The target is a DNA ligase D-like protein, a predicted 3'-phosphoesterase from Motilibacter peucedani, and the sequence used may be a single domain of it.

Target sequence: MVTDDRPAFVLHDHRKPRPHFDLRLEEDGVLRSWAVPRGLPEATGQNRLAVAVPDHDLDHLTYTDADKSIADIGWWEEESRTDKRLVFVLHGVRGPVRYALIRTDRDWLLHRTKSQP

The starting design is a 71-residue minibinder: MKKKKYSAKYLLLIIAFRRIMRKMKKKGKNTAFLQLIFRRLAGNEKAFKKFLRFFAKMTGNKELQKLLKKQ

Predicted complex (target, then binder):
């Protein structure tokens, strides 16, 4: 529903320095951000590398330029959270998809869960 | 029953307008009327775009004007 008060997300398609994606989740007045070099997992059970990057201000939600476009946009909802795992649903153009961001020693894994809404 | 589906361009307008209202609220401005408009019209893309065109012109919001032009 378009009147949903849930926080926003954006997936940027970023061409420089090398093609990659940036997943940004609105939380606590900023955009928590991860570089996802290979993009979001496309199959259930698939994992992708996610590299935490500095937070961005909220104006970045709608930002584009010649090298950065919006691949997806909408809102997200948290389902569970621990120090090392965030389970959430992205409500983008193609409907809801559940993921988990799982902290490893150096980086994160972005996982598309087998159970989907 | 088929779920309602909005384009990325329209969702971008929705997010941009929510951002504008939140910025106004942080500055101490009353956003109650705008929130009412949003709740009533955001599900009707044609009607809400018409309101947004008026709103963007009235406020001089260049970013919103640009996003609307891409529609």

The target's site combines an acidic N-terminal loop (Val2 to Pro7), a helical stretch (Leu58 to Thr62), strand residues including Ala8, Glu26, Ile70 and Ile73, and loop residues such as Thr64 and Val93. All structures and binding outcomes here come from computation, not experiment. Each step makes substitutions in the baseline, the best binder so far, and is compared with it.

## Step 1: Positions 8, 16, 19 and 70

Ala8Tyr, Ala16Glu, Arg19Tyr and Lys70His together make predicted affinity far lower. Arg19, on the binder's first helix, lies against target Leu58 and Leu61 and forms a salt bridge with Asp59, which tyrosine cannot do. The other original residues only graze the target. The variant has no reliable pose, and no single substitution can be blamed.

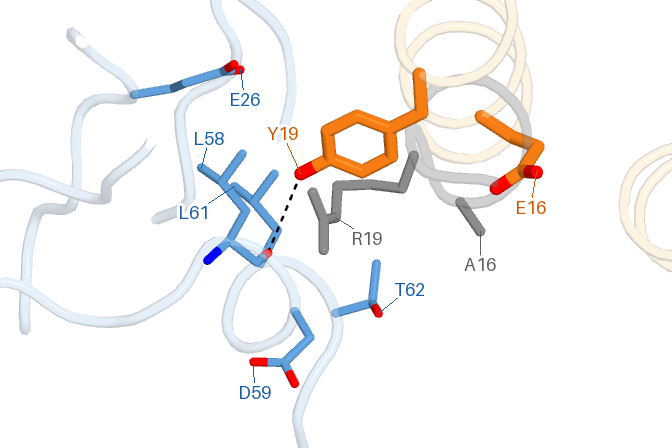
Arg19Tyr and Ala16Glu near target Leu58, Asp59, Leu61 and Thr62, with old side chains gray, new ones orange and target residues blue. In every panel, a dashed line is a polar contact in that particular model; the discussion ignores those that don't recur across predictions.

## Step 2: Positions 5, 6, 38 and 39

With Lys5Gln, Tyr6Thr, Phe38Tyr and Arg39Leu, predicted binding is greatly reduced. The binder's Tyr6 and Phe38 rest on target Val2 and Thr3, respectively. Altering these aromatic contacts may loosen the hold on the N-terminal loop, but the variant cannot be placed confidently enough to tell.

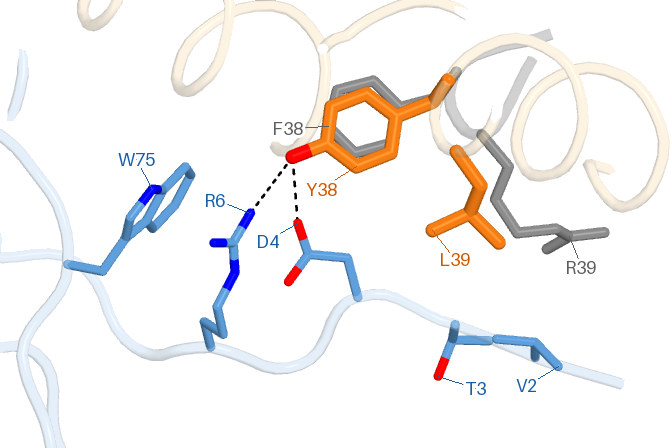
Phe38Tyr and Arg39Leu beside target Val2, Thr3 and Asp4.

## Step 3: Position 19

Arg19Pro alone sharply lowers predicted affinity. Proline cannot pair with target Asp59 and lacks the amide hydrogen that a helix needs. Either defect could explain why no dependable complex emerges.

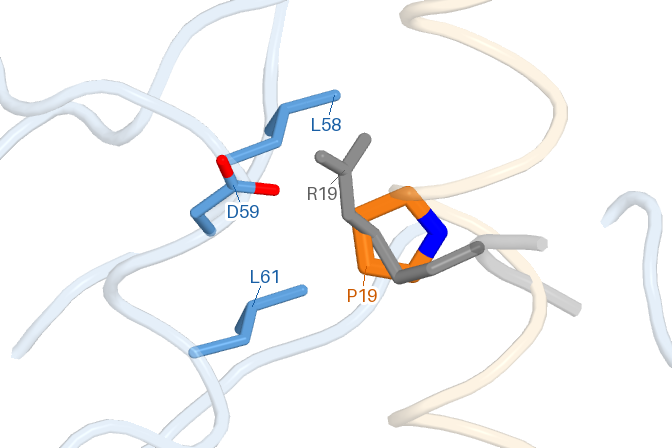
Arg19Pro with target Leu58, Asp59 and Leu61.

## Step 4: Positions 12, 19, 43 and 70

Leu12Gln, Arg19His, Gly43Asp and Lys70Met leave predicted binding much reduced. Glutamine puts a polar group where the binder's Leu12 meets target Thr62 and Ile70, while histidine is shorter than arginine and mostly uncharged. Both are plausible causes, though the pose is uncertain.

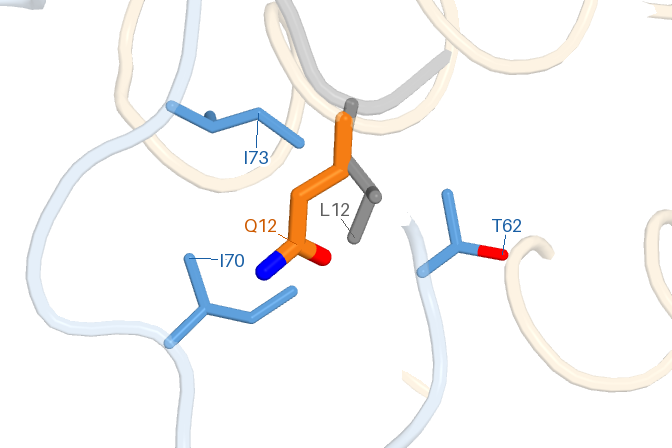
Leu12Gln with target Thr62, Ile70 and Ile73.

## Step 5: Positions 8, 11, 12 and 38

Predicted affinity after Ala8Asn, Leu11Phe, Leu12Gly and Phe38Lys is far lower. The binder's Leu11, which contacts target Ile73 and Val93, becomes bulkier, while its neighbor loses its side chain. Disrupted hydrophobic packing is a likely cause, but no trustworthy pose confirms it.

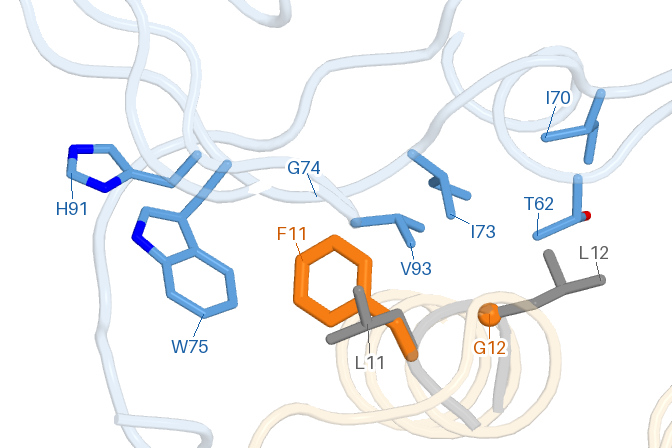
Leu11Phe and Leu12Gly, overlaid on the baseline pose, near target Thr62, Ile70, Ile73 and Val93.

## Step 6: Position 15

Ile15Leu greatly reduces predicted binding. The binder's Ile15 sits among target Ala8, Leu61 and Ile73, and with leucine the complex is no longer modelled with confidence. Since the two side chains are isomers, shape probably matters here: isoleucine branches closer to the backbone.

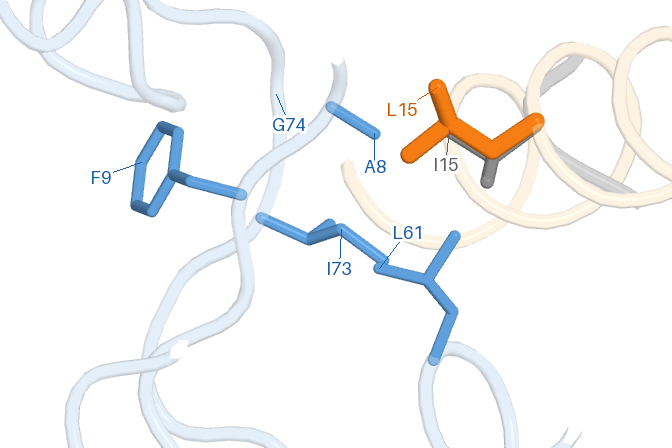
Ile15Leu among target Ala8, Leu61 and Ile73.

## Step 7: Positions 3, 4, 67 and 70

Lys3Pro, Lys4Arg, Leu67Ile and Lys70Gln give higher predicted affinity, and the variant becomes the baseline. None of the new residues touches the target consistently, and position 70 loses its faint contact with target Thr64. The binder's Lys66 gains a hydrogen bond to that threonine, so the benefit may be indirect. It cannot be assigned to one substitution.

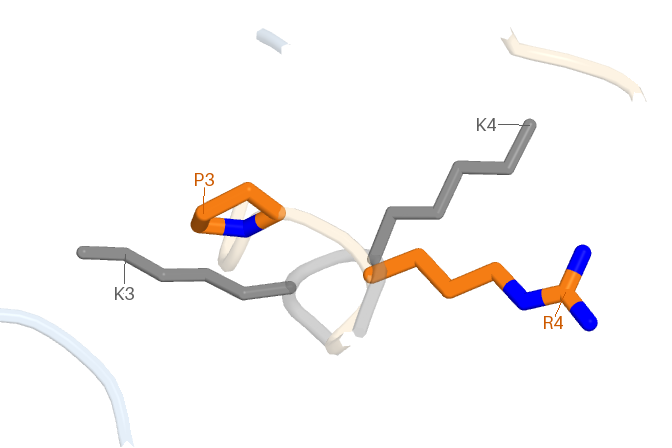
Lys3Pro and Lys4Arg, with no target residue near enough to draw.

## Step 8: Position 8

With Ala8Val, predicted binding is improved, and valine is carried forward. Alanine only brushes target Ile73 and Val93, whereas valine packs against Ile70 and Val93, apparently filling spare hydrophobic space. The binder's Leu11 also reaches target Gly92 and its Arg22 bonds to the Asp5 backbone, although its Ile14 leaves target Trp75.

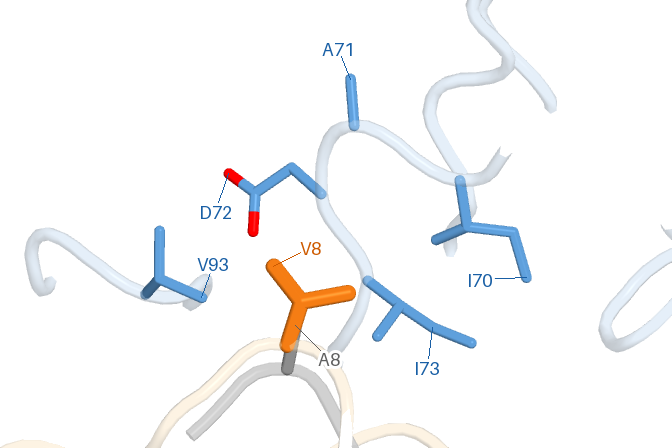
Ala8Val near target Ile70, Ile73 and Val93.

## Step 9: Positions 8, 11, 16 and 41

Val8Ala, Leu11Gln, Ala16Leu and Leu41Asn result in much lower predicted affinity. The set removes the new valine and places a polar amide where leucine covers target Ile73, Trp75, Gly92 and Val93. Weaker hydrophobic packing is a reasonable inference, though the variant finds no convincing position.

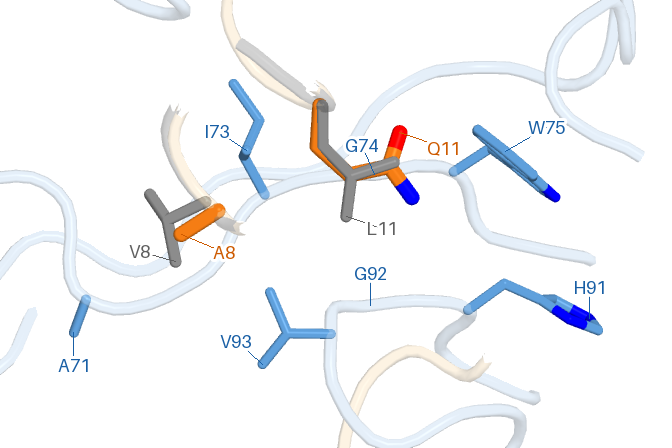
Leu11Gln and Val8Ala, superimposed on the baseline pose, near target Ile73, Trp75 and Val93.

## Step 10: Positions 39 and 63

Arg39Glu and Glu63Asn raise predicted affinity, and both enter the baseline. Their own contacts do not explain this: position 39 still skims target Thr3, and asparagine keeps glutamate's hydrogen bond to target Thr62. Elsewhere, the binder's Arg22 gains a salt bridge with target Asp5 and its Lys66 bonds to the Thr64 backbone, while its Ile15 loses target Gly74.

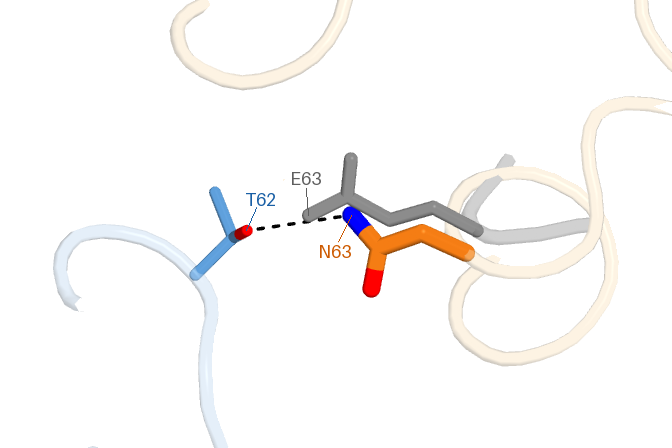
Glu63Asn beside target Thr62.

## Step 11: Positions 11, 14, 22 and 23

Under Leu11Pro, Ile14Lys, Arg22Lys and Lys23Arg, predicted binding falls steeply. Proline may distort the first helix, and lysine brings charge to a hydrophobic contact with target Val2. The other swaps keep their charge but change the groups that meet target Asp5, Glu26 and Asp59. With no credible pose, these effects remain inseparable.

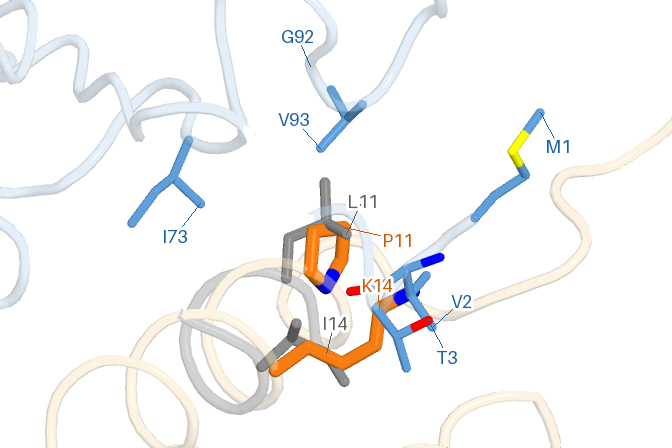
Leu11Pro and Ile14Lys, laid over the baseline pose, near target Val2, Ile73 and Val93.

## Step 12: Positions 11 and 18

Combining Leu11Met with Arg18Lys makes predicted affinity far lower. Methionine keeps target Ile73 but trades Val93 for Gly74 and Trp75. Arg18 donates hydrogen bonds to the backbone of target Asp4 and Arg6 and pairs with Glu26, whereas lysine retains only Asp4. Either change could be responsible.

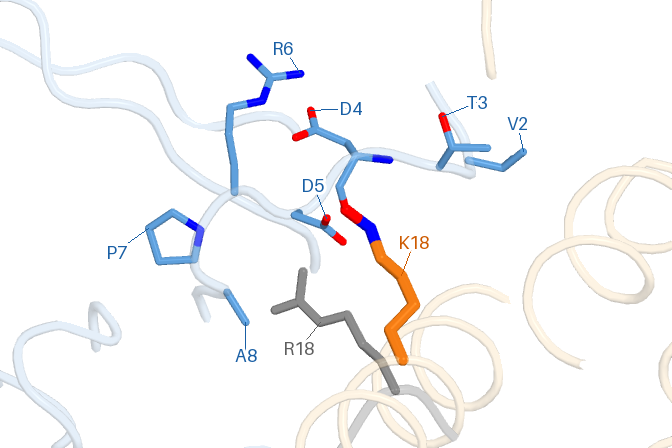
Arg18Lys beside target Asp4, Asp5 and Arg6.

## Step 13: Position 11

Leu11Met by itself reduces predicted binding, though less than the pair does. Methionine again shifts from target Val93 toward Gly74 and Trp75. The binder's Ile14 and Arg18 gain contact with that tryptophan, but its Tyr6 and Ile14 lose target Val2, and its Leu12 loses target Ile73. Compact, branched leucine seems to seat the helix better.

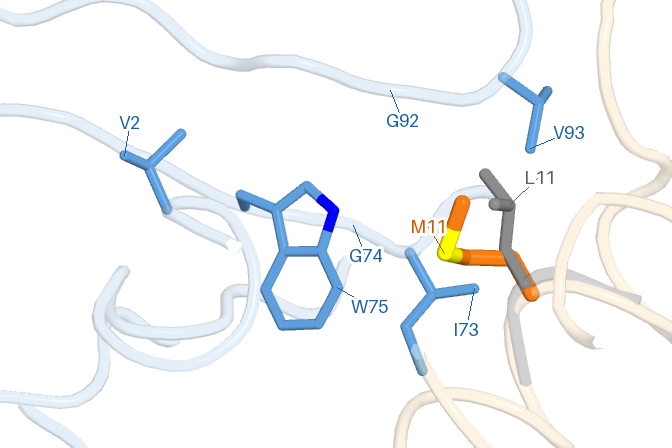
Leu11Met with target Ile73, Gly74, Trp75 and Val93.

## Step 14: Position 15

For Ile15Val, predicted affinity is lower. Valine keeps target Ile73 but exchanges Ala8 for Leu61. The binder's N-terminus makes new contacts, including a possibly repulsive approach of its Arg4 to target Arg94, while its Arg18, Asn63 and Lys66 each lose a polar interaction. Valine is tolerated better than leucine, suggesting that branching near the backbone helps but isoleucine's length also matters.

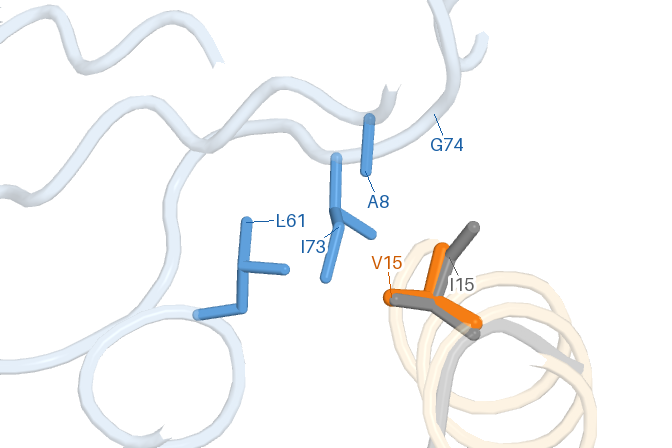
Ile15Val among target Ala8, Leu61 and Ile73.

## Step 15: Positions 19 and 45

Arg19Leu with Glu45Ser causes a large reduction in predicted binding. Leucine moves from target Leu58 to Leu61 and forfeits the Asp59 salt bridge. Despite some new contacts, the binder also loses its packing on target Val2 and Arg18's pairing with target Glu26. Position 45 makes no stable contact, so the loss of arginine is the likelier, though unproven, cause.

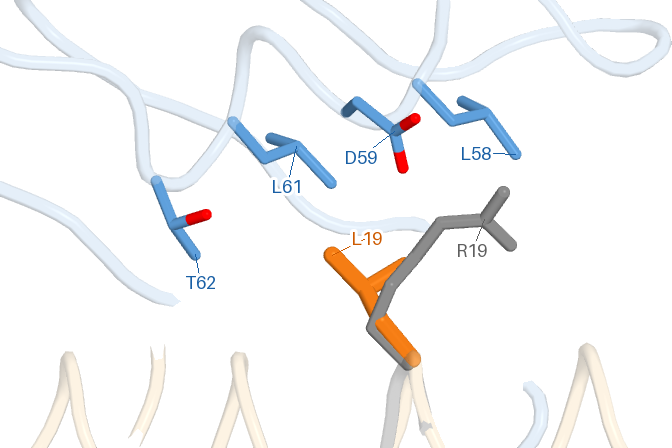
Arg19Leu with target Leu58, Asp59 and Leu61.

## Step 16: Position 18

With Arg18Lys alone, predicted affinity is far lower. Lysine again holds the target's Asp4 backbone but loses Arg6 and Glu26, and the binder's Leu12, Arg22 and Lys66 also give up contacts. Charge is evidently insufficient: arginine's broad guanidinium group probably bridges partners that lysine cannot reach together.

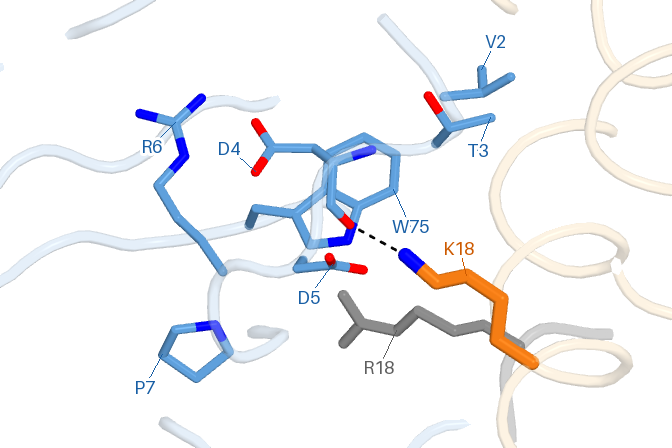
Arg18Lys along target Asp4, Asp5, Arg6 and Pro7.

## What the predictions favor

The best design is the baseline from step 10, with Lys3Pro, Lys4Arg, Ala8Val, Arg39Glu, Glu63Asn, Leu67Ile and Lys70Gln. Its predicted binding is greatly improved over the start, and its interface is modelled confidently.

Final sequence: MKPRKYSVKYLLLIIAFRRIMRKMKKKGKNTAFLQLIFERLAGNEKAFKKFLRFFAKMTGNKNLQKILKQQ

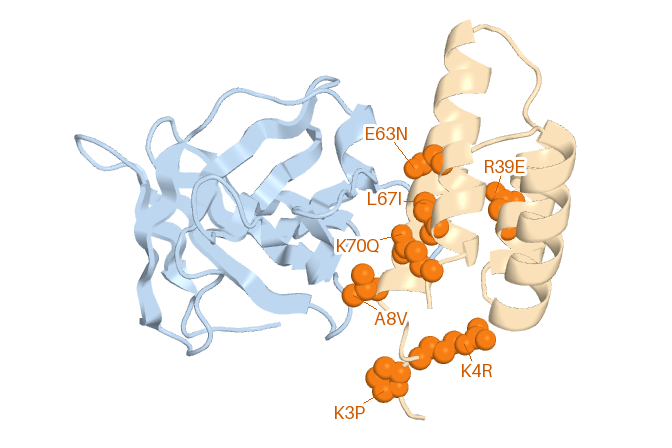
The final complex, with the target pale blue, the binder pale orange and side chains that differ from the start as orange spheres.

The predictions favor a first helix with branched hydrophobic residues, Val8, Leu11, Leu12 and Ile15, covering target Ala8, Ile70, Ile73 and Val93. Further along, they favor positive side chains: Arg18 for the target's loop backbone and Glu26, Arg22 for Asp5 and Glu26, and Arg19 and Lys23 for Asp59. At the edges, the binder's Tyr6, Ile14 and Phe38 cover target Val2 and Thr3, while its Asn63 and Lys66 hydrogen-bond to target Thr62 and Thr64.

Single substitutions give the firmest guidance, supporting valine over alanine at position 8 and arguing against methionine at 11, leucine or valine at 15, lysine at 18 and proline at 19. Grouped substitutions suggest, less certainly, avoiding polar residues on the hydrophobic face and any loss of charge at position 19.